# Substitutions in a minibinder against a Streptomyces GP88 family protein

A binder at this site has to satisfy the backbone hydrogen-bonding groups of an exposed strand, cover the aromatic side chains around it, and accommodate charged residues on either side. The target is a GP88 family protein from Streptomyces, and the sequence used may be a single domain of it. All structures and binding effects described here are computed, and none is measured.

Target sequence: MIFRPGVNFYAYTKEVSRTKRMVEPNPPRNFRWVYSYGGREDHLLDPSRDRVADVYPDEAAIRADGWHSQDTSDLLAVLGPAPVGIPSSNIPQFRRRMKGRTFRAWQAEQDARRATRQLPLQSAPPPVGRGARSGSV

Starting binder, 80 residues: HGRILLFPGPTPEARAAARRLGRQLLAMLRDEPRPAVVFLEPPPKSASERLAAERRYLRRARREGLSPPVGAMFVYAATQ

Co-folded model of the target and the binder:
Amino acid sequence: MIFRPGVNFYAYTKEVSRTKRMVEPNPPRNFRWVYSYGGREDHLLDPSRDRVADVYPDEAAIRADGWHSQDTSDLLAVLGPAPVGIPSSNIPQFRRRMKGRTFRAWQAEQDARRATRQLPLQSAPPPVGRGARSGSV
Amino acid sequence: HGRILLFPGPTPEARAAARRLGRQLLAMLRDEPRPAVVFLEPPPKSASERLAAERRYLRRARREGLSPPVGAMFVYAATQ
Repeated sequence: MIFRPGVNFYAYTKEVSRTKRMVEPNPPRNFRWVYSYGGREDHLLDPSRDRVADVYPDEAAIRADGWHSQDTSDLLAVLGPAPVGIPSSNIPQFRRRMKGRTFRAWQAEQDARRATRQLPLQSAPPPVGRGARSGSV
Repeated sequence: HGRILLFPGPTPEARAAARRLGRQLLAMLRDEPRPAVVFLEPPPKSASERLAAERRYLRRARREGLSPPVGAMFVYAATQ
């Protein structure tokens, strides 16, 4: 065993700001995490600095980005090479919905559509009603 | 204040460890409104099952008034 005897935990989270502020400075010793794309705070992630995971349409798309595929082991996502790609090809419903997009690309597209629909005619900053229409999976 | 949703593992040791970690995480996150720490047990066997389970729990959390729903931290016991 790589750790001392006992139970170890890992997490996926879209809570980027909170985790960076509150957990990263002094994390629990039996705890690891990976940031999951497809949330309201995707803009705070930097794959060159942060351990991240995203859902891709297939293995080829993961390789095209130079990311590391994870399919059957969350431990690879948490302990193995990063950044991490998860192929949605194992769930046909997700593959059909994503149509060649990653979760991050899909989320960015939805955020842009929401902002455009709420744009005032001349100048006011767009209102930001995030979350109610987010298609985050 | 914050919420911890526990789906404990099969042993008393795993359950005790999950409670200890849950209290640590909640204390660390107490400055945020309505934090949620969700322990999903048993661990999913694939990333696809994990994503589906997390989506179901996010929808459930919204119905129960946890907000923001995307504020959850989904925690799993490591299987060795």

In the starting model, binder strand 3 pairs with the backbone of target N8, Y10 and Y12. Binder helix 1 lies across target V7, F9, P28 and F31, while helix 2 reaches target Y12, D74, I91 and F94. Each mutant is made from the running best and compared with it. All substitutions are in the binder, and target residues are labelled as such.

## Strand 1, helix 1 and the flanking loops

If G71->I is applied to the binder, predicted binding drops sharply. G71 lies in the loop before strand 3 and only grazes target E15. With isoleucine there, the model cannot place the binder reliably. The loop may need the small size or backbone freedom of glycine. The starting design remains the running best.

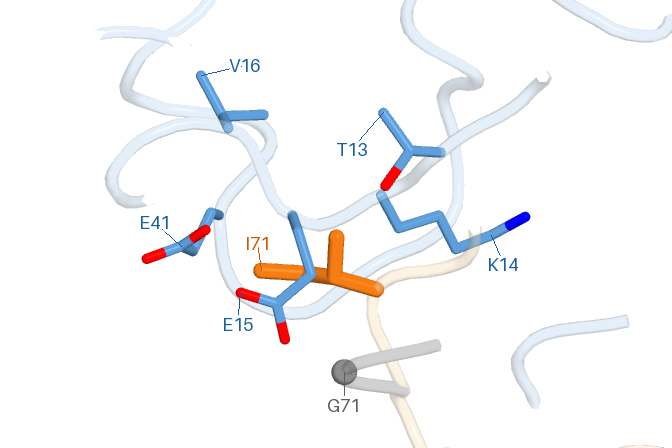
G71->I laid onto the earlier pose, with the old residue in gray, the new one in orange and target T13, K14, E15, V16 and E41 in blue. Each close-up shows one of several predicted models, with close polar atoms joined by dashes; the text follows the consensus of the predictions, so the two can differ.

If we introduce R3->E, the prediction is tighter binding. Neither residue at this strand 1 position keeps a steady contact with the target. The pose shifts, and the binder loses the backbone hydrogen bond from F74 to target Y12 and the packing of V75 on target A11. These contacts do not explain the gain, though the charge reversal may act through the fold or overall electrostatics. R3->E is carried forward.

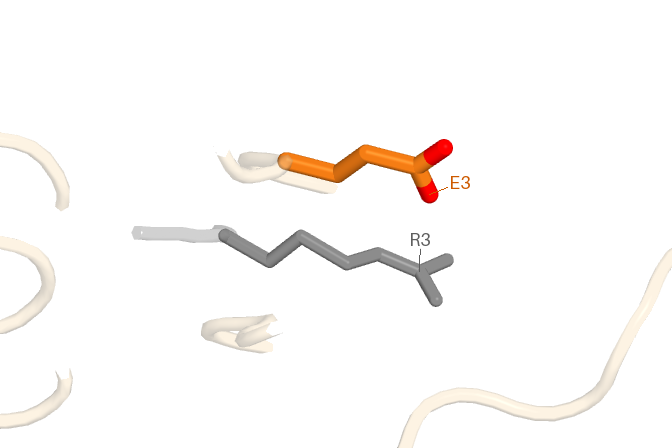
R3->E, with no target residue close enough to be drawn.

The mutant combining L25->F, A27->W and E32->P is predicted to bind far worse than the running best. In helix 1, L25 rests on target F31 and A27 brushes target M22. E32, in the following loop, forms a salt bridge with target R18, although it also sits near the like charge of target E15. The mutant has no dependable pose. Proline removes the acid and the larger rings could crowd the helix face, but these effects cannot be separated. None of the substitutions is kept.

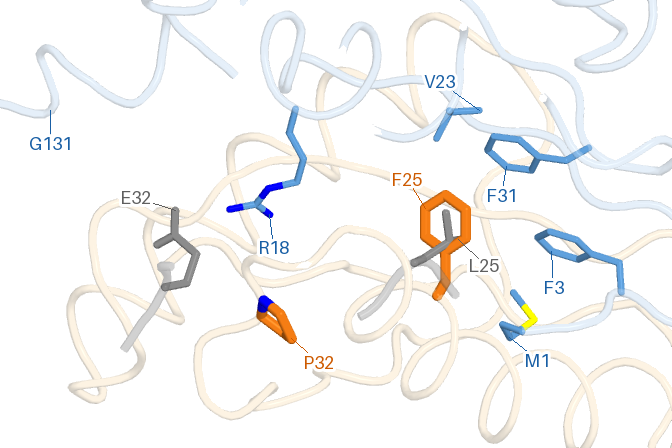
L25->F and E32->P, with target residues including R18, V23 and F31.

Binding after G71->I, now tested with E3 in place, is predicted to be weaker. In this background the glycine lightly touches target R133, and isoleucine again leaves the binder's placement uncertain. A loss beside different target neighbours suggests that the cause lies in the shape of the binder's own loop. G71 stays.

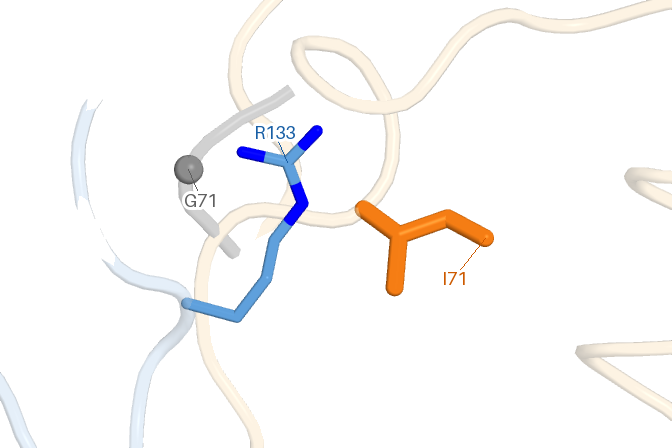
G71->I laid onto the earlier pose, beside target R133.

## The faces of the two helices

If S48->N is applied, predicted binding stays about flat. Serine and asparagine both pack against target I91 from helix 2, so the position appears to accept either small polar residue. Elsewhere, binder M28 gains contact with target V23 and the G71 backbone hydrogen-bonds to target R18, without a clear net benefit. The running best keeps S48.

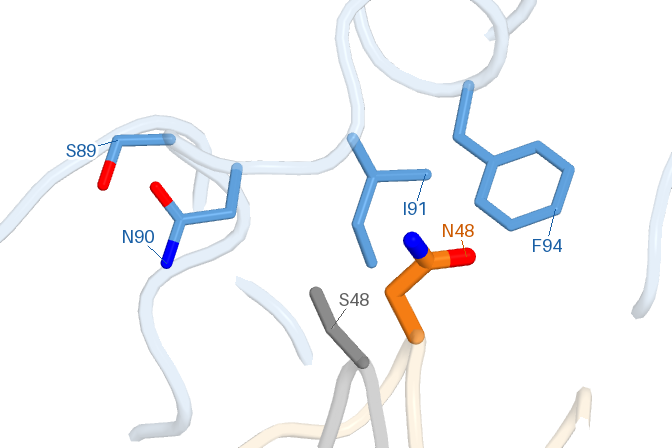
S48->N with target S89, N90, I91 and F94.

If we introduce L25->I, the model gives looser binding. Leucine sits against the ring of target F31, whereas isoleucine hardly reaches it, and the pose shifts. The two side chains are the same size, but isoleucine branches next to the backbone and is less favorable in a helix. Shape therefore seems to matter here as well as hydrophobicity. L25 is retained.

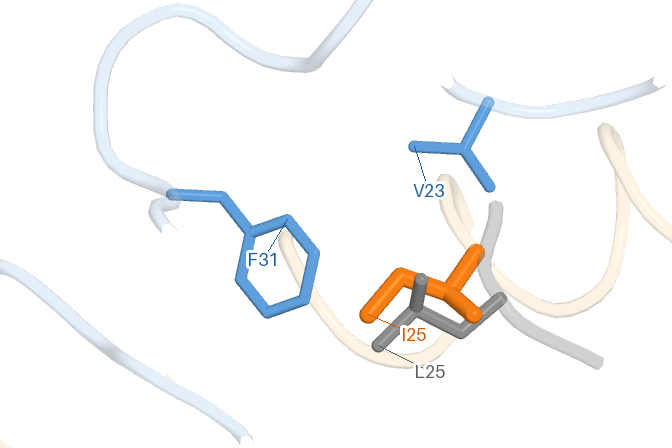
L25->I with target V23 and F31.

Set against the running best, the mutant with Q24->A, R50->Q and L51->M is computed to bind worse. Beforehand, Q24 in helix 1 skims target P28. In helix 2, R50 packs against target Y12 and forms a salt bridge with target D74, while L51 contacts target F94. No reliable pose emerges afterward. Losing the charge opposite the aspartate is a plausible cause, but this mutant does not isolate it. The set is dropped.

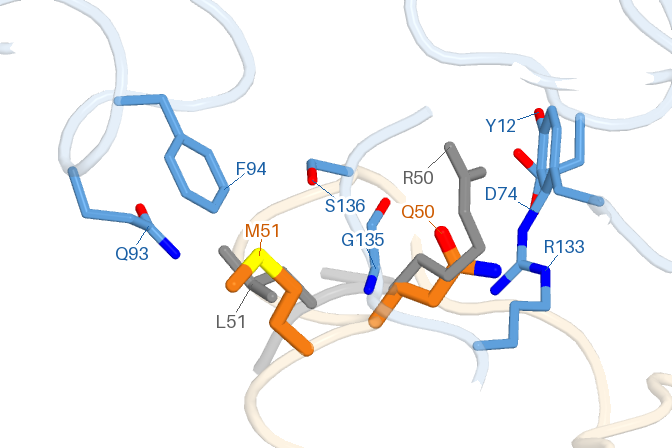
R50->Q and L51->M, with target residues including Y12, D74 and F94.

Binding after Q24->R is predicted to be stronger. Where glutamine only skims target P28, arginine packs against it and hydrogen-bonds to the backbone of target M22 and N26. Binder R50 also gains contact with target V137. Arginine probably suits this spot because its long aliphatic stem can lie on the proline while its guanidinium group reaches backbone carbonyls, with no need for an acidic partner. Q24->R joins R3->E in the running best.

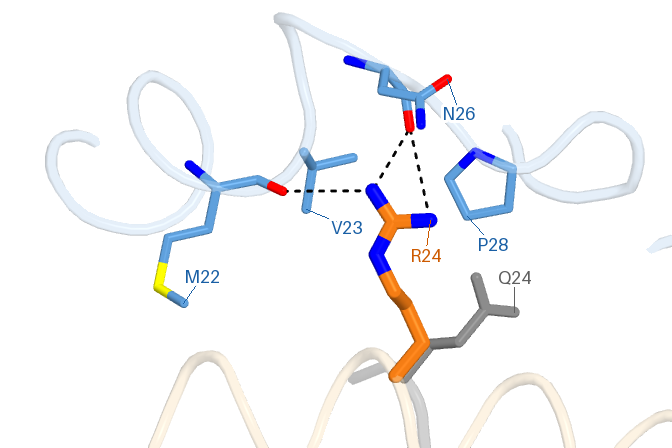
Q24->R with target M22, V23, N26 and P28.

If L29->A is applied, modelled binding falls steeply. Leucine, late in helix 1, lies against target E15, while alanine contacts target M22 instead. Binder A17 gains packing on target V7, but D31 loses its salt bridge with target R18 and R50 loses contact with target V137. The bulk of leucine may hold the helix end and the acidic loop after it in position. L29 stays.

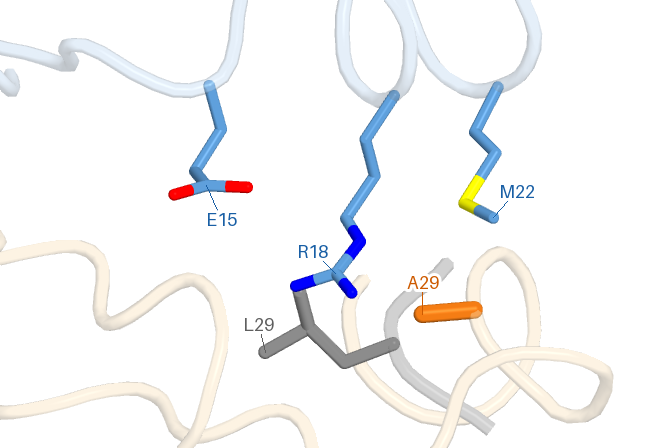
L29->A with target E15, R18 and M22.

## The strands and their adjoining loops

If we introduce L58->R, A77->V and A78->S together, the computed result is tighter binding. In helix 2, L58 has no steady target contact and arginine just reaches target S134. In strand 3, valine keeps the contact of alanine with target F9 and offers the ring more nonpolar surface. Serine at 78 preserves the backbone hydrogen bond with target N8 and the packing on target F3, but gives up contact with target Y10.

Elsewhere, binder P44 now packs against target D74, K45 forms a backbone hydrogen bond with that same residue, and L51 meets target V137. The benefit may come from closer seating across the site, and no single substitution can be credited. All three are carried forward.

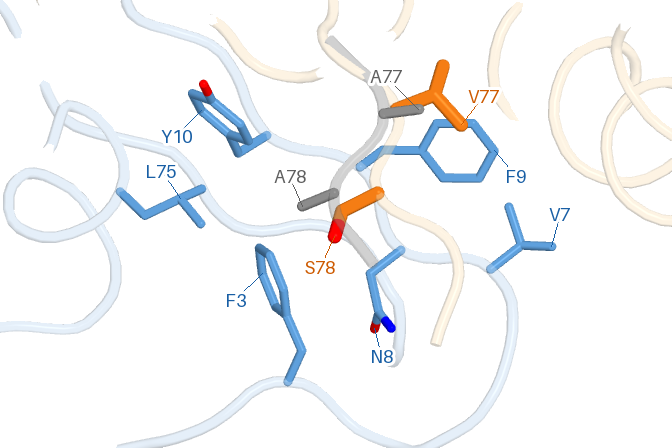
A77->V and A78->S with target F3, V7, N8, F9, Y10 and L75.

The mutant carrying A36->R, L40->V and P44->A is predicted to bind far worse than the running best. A36 and L40, in strand 2, make no steady contact with the target, while P44 in the next loop rests on target D74. The mutant cannot be placed with confidence. The strand substitutions might disturb the fold, or alanine might loosen a loop that proline holds rigid. The running best is unchanged.

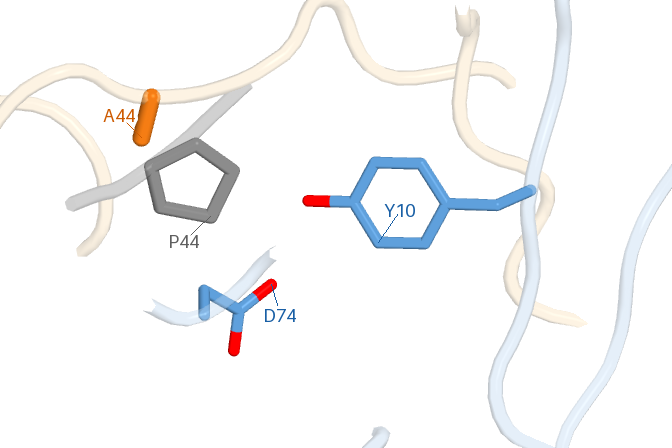
P44->A laid onto the earlier pose, with target Y10 and D74.

Binding after A72->T is predicted to be about the same. Alanine at this strand 3 position has no steady target contact, and threonine makes only glancing contact with target G131, A132, R133 and S134. Such light contact near the end of the target chain appears to add little. A72 is retained.

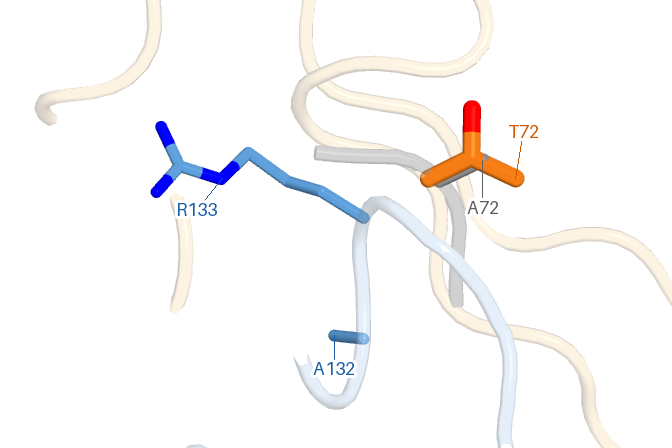
A72->T with target A132 and R133.

If V70->P is applied, binding is expected to go down by a large margin. V70, in the loop before strand 3, only brushes target R133, yet the proline mutant has no trustworthy pose. So slight a contact is unlikely to explain the loss. Proline restricts the backbone and removes its amide hydrogen, which may distort the approach to the pairing strand. V70 stays.

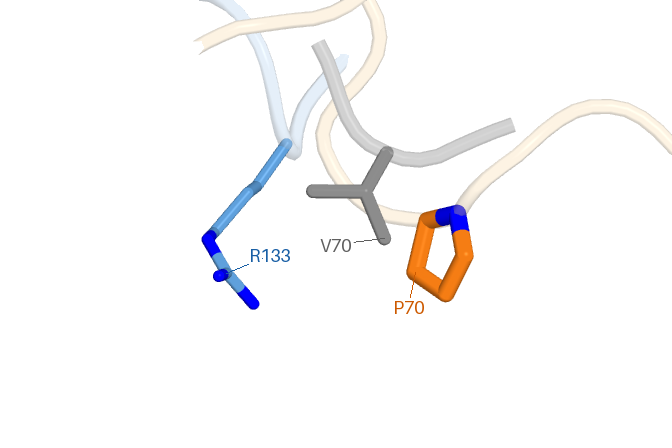
V70->P laid onto the earlier pose, beside target R133.

## Around target V7, Y10 and Y12

If we introduce A14->Q, the prediction is much looser binding. Both residues pack against target V7 from helix 1, but other contacts disappear: the backbone hydrogen bonds from binder K45 to target D74 and from binder Q80 to target G6, and the packing of L51 on target V137. The longer, polar side chain may fit poorly against the valine and unsettle distant parts of the interface. A14 is kept.

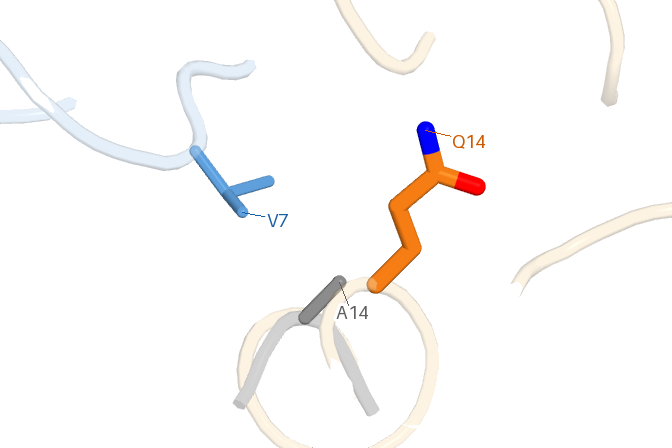
A14->Q beside target V7.

Compared with the running best, the Y76->F mutant is computed to bind far worse. Y76 in strand 3 both packs against target Y10 and pairs with its backbone. Phenylalanine lacks only the hydroxyl, yet the binder's placement becomes uncertain. The hydroxyl may support the fold or suit a partly polar environment, but the contacts do not establish its role. Y76 stays.

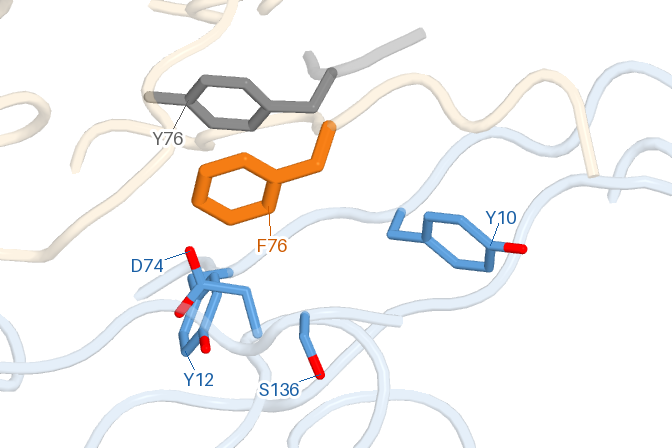
Y76->F with target Y10, Y12, D74 and S136.

Binding after P43->E is predicted to be much weaker. Proline, in the loop after strand 2, lies against target Y10. Glutamate keeps that contact and adds target L75, so lost packing does not account for the result. Possible costs are a more flexible loop and a carboxylate placed beside nonpolar groups. P43 is retained.

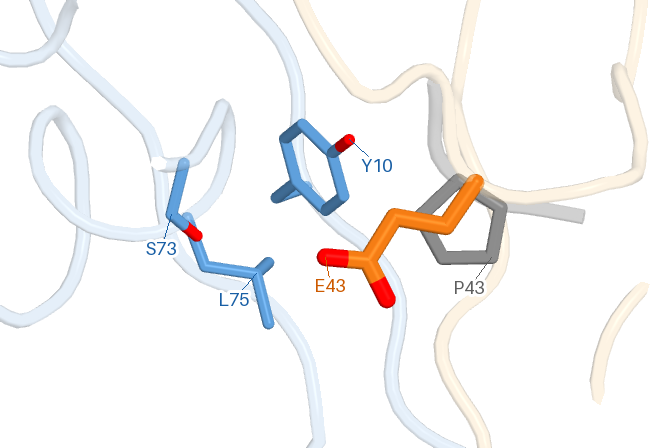
P43->E with target Y10, S73 and L75.

If R19->L, A36->R and Y76->F are applied together, predicted binding drops sharply. Positions 19 in helix 1 and 36 in strand 2 have no steady target contact before or after. Here F76 keeps the backbone pairing and packing with target Y10 and also meets target Y12. The pose shifts: binder M28 moves from target R18 to target V23, L29 meets target R18, and D31 gains a salt bridge with target R21. Meanwhile, binder F39 leaves target F9 and P43 leaves target Y10.

Reduced cover of those aromatic rings may outweigh the new contacts. The result agrees with that of Y76->F alone, although the other substitutions may contribute. None is kept.

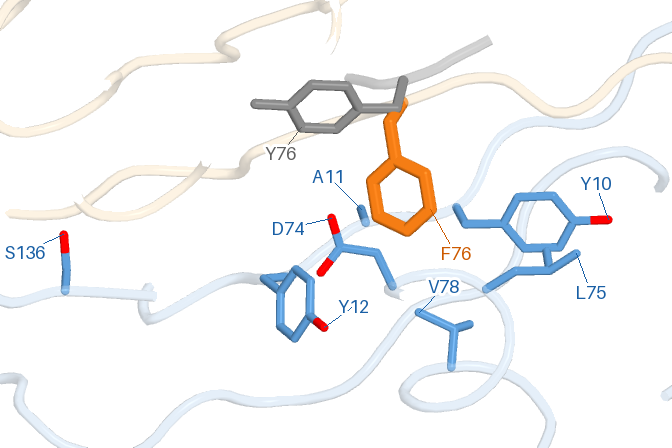
Y76->F, with target residues including Y10, Y12 and D74.

If we introduce P44->S, R50->L and V70->F, the model gives much looser binding. In the running best, P44 rests on target D74 and V70 grazes target R133. R50 forms a salt bridge with target D74, packs against and hydrogen-bonds to target Y12, and bonds to the backbone of target S136. The mutant yields no reliable pose. Leucine cannot supply the polar interactions of arginine, but the loop substitutions could also be responsible. The set is dropped.

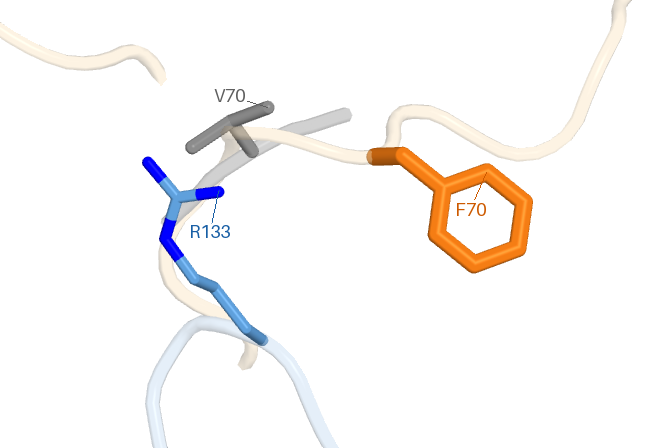
V70->F laid onto the earlier pose, beside target R133.

## The interface as a whole

The overall best design carries R3->E, Q24->R, L58->R, A77->V and A78->S. It is predicted to bind far better than the starting design, and its interface is modelled with confidence.

Final binder: HGEILLFPGPTPEARAAARRLGRRLLAMLRDEPRPAVVFLEPPPKSASERLAAERRYRRRARREGLSPPVGAMFVYVSTQ

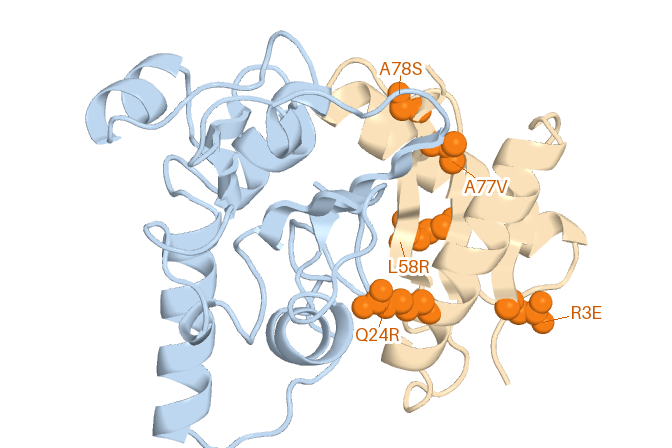
The final complex, with the target in pale blue, the binder in pale orange and the side chains that differ from the start as orange spheres.

The predictions favor a binder that pairs with the target's exposed backbone and covers the neighbouring rings. Binder Y76, S78 and Q80 pair with target Y10, N8 and G6, respectively, and tyrosine is preferred to phenylalanine at 76. Nonpolar binder residues A17, A18, L21, F39, V75 and V77 surround target F9. Along helix 1, the favored choices are a small alanine at 14 against target V7, leucine at 25 against target F31, and leucine over alanine at 29.

Around this core, the models favor arginine at binder position 24, reaching the backbone of target M22 and N26. The best design also sets acidic D31 and E32 against target R18, P44 and R50 against target D74, and L51 against target I91, F94 and V137, although none of these is tested alone. Away from the interface, glutamate is preferred to arginine at binder position 3.

The predictions argue against replacing binder P43 with an acid, G71 with a bulky branched residue, or V70 with proline. These loop positions appear to matter more than their contacts suggest, probably because they position the segments that meet the target.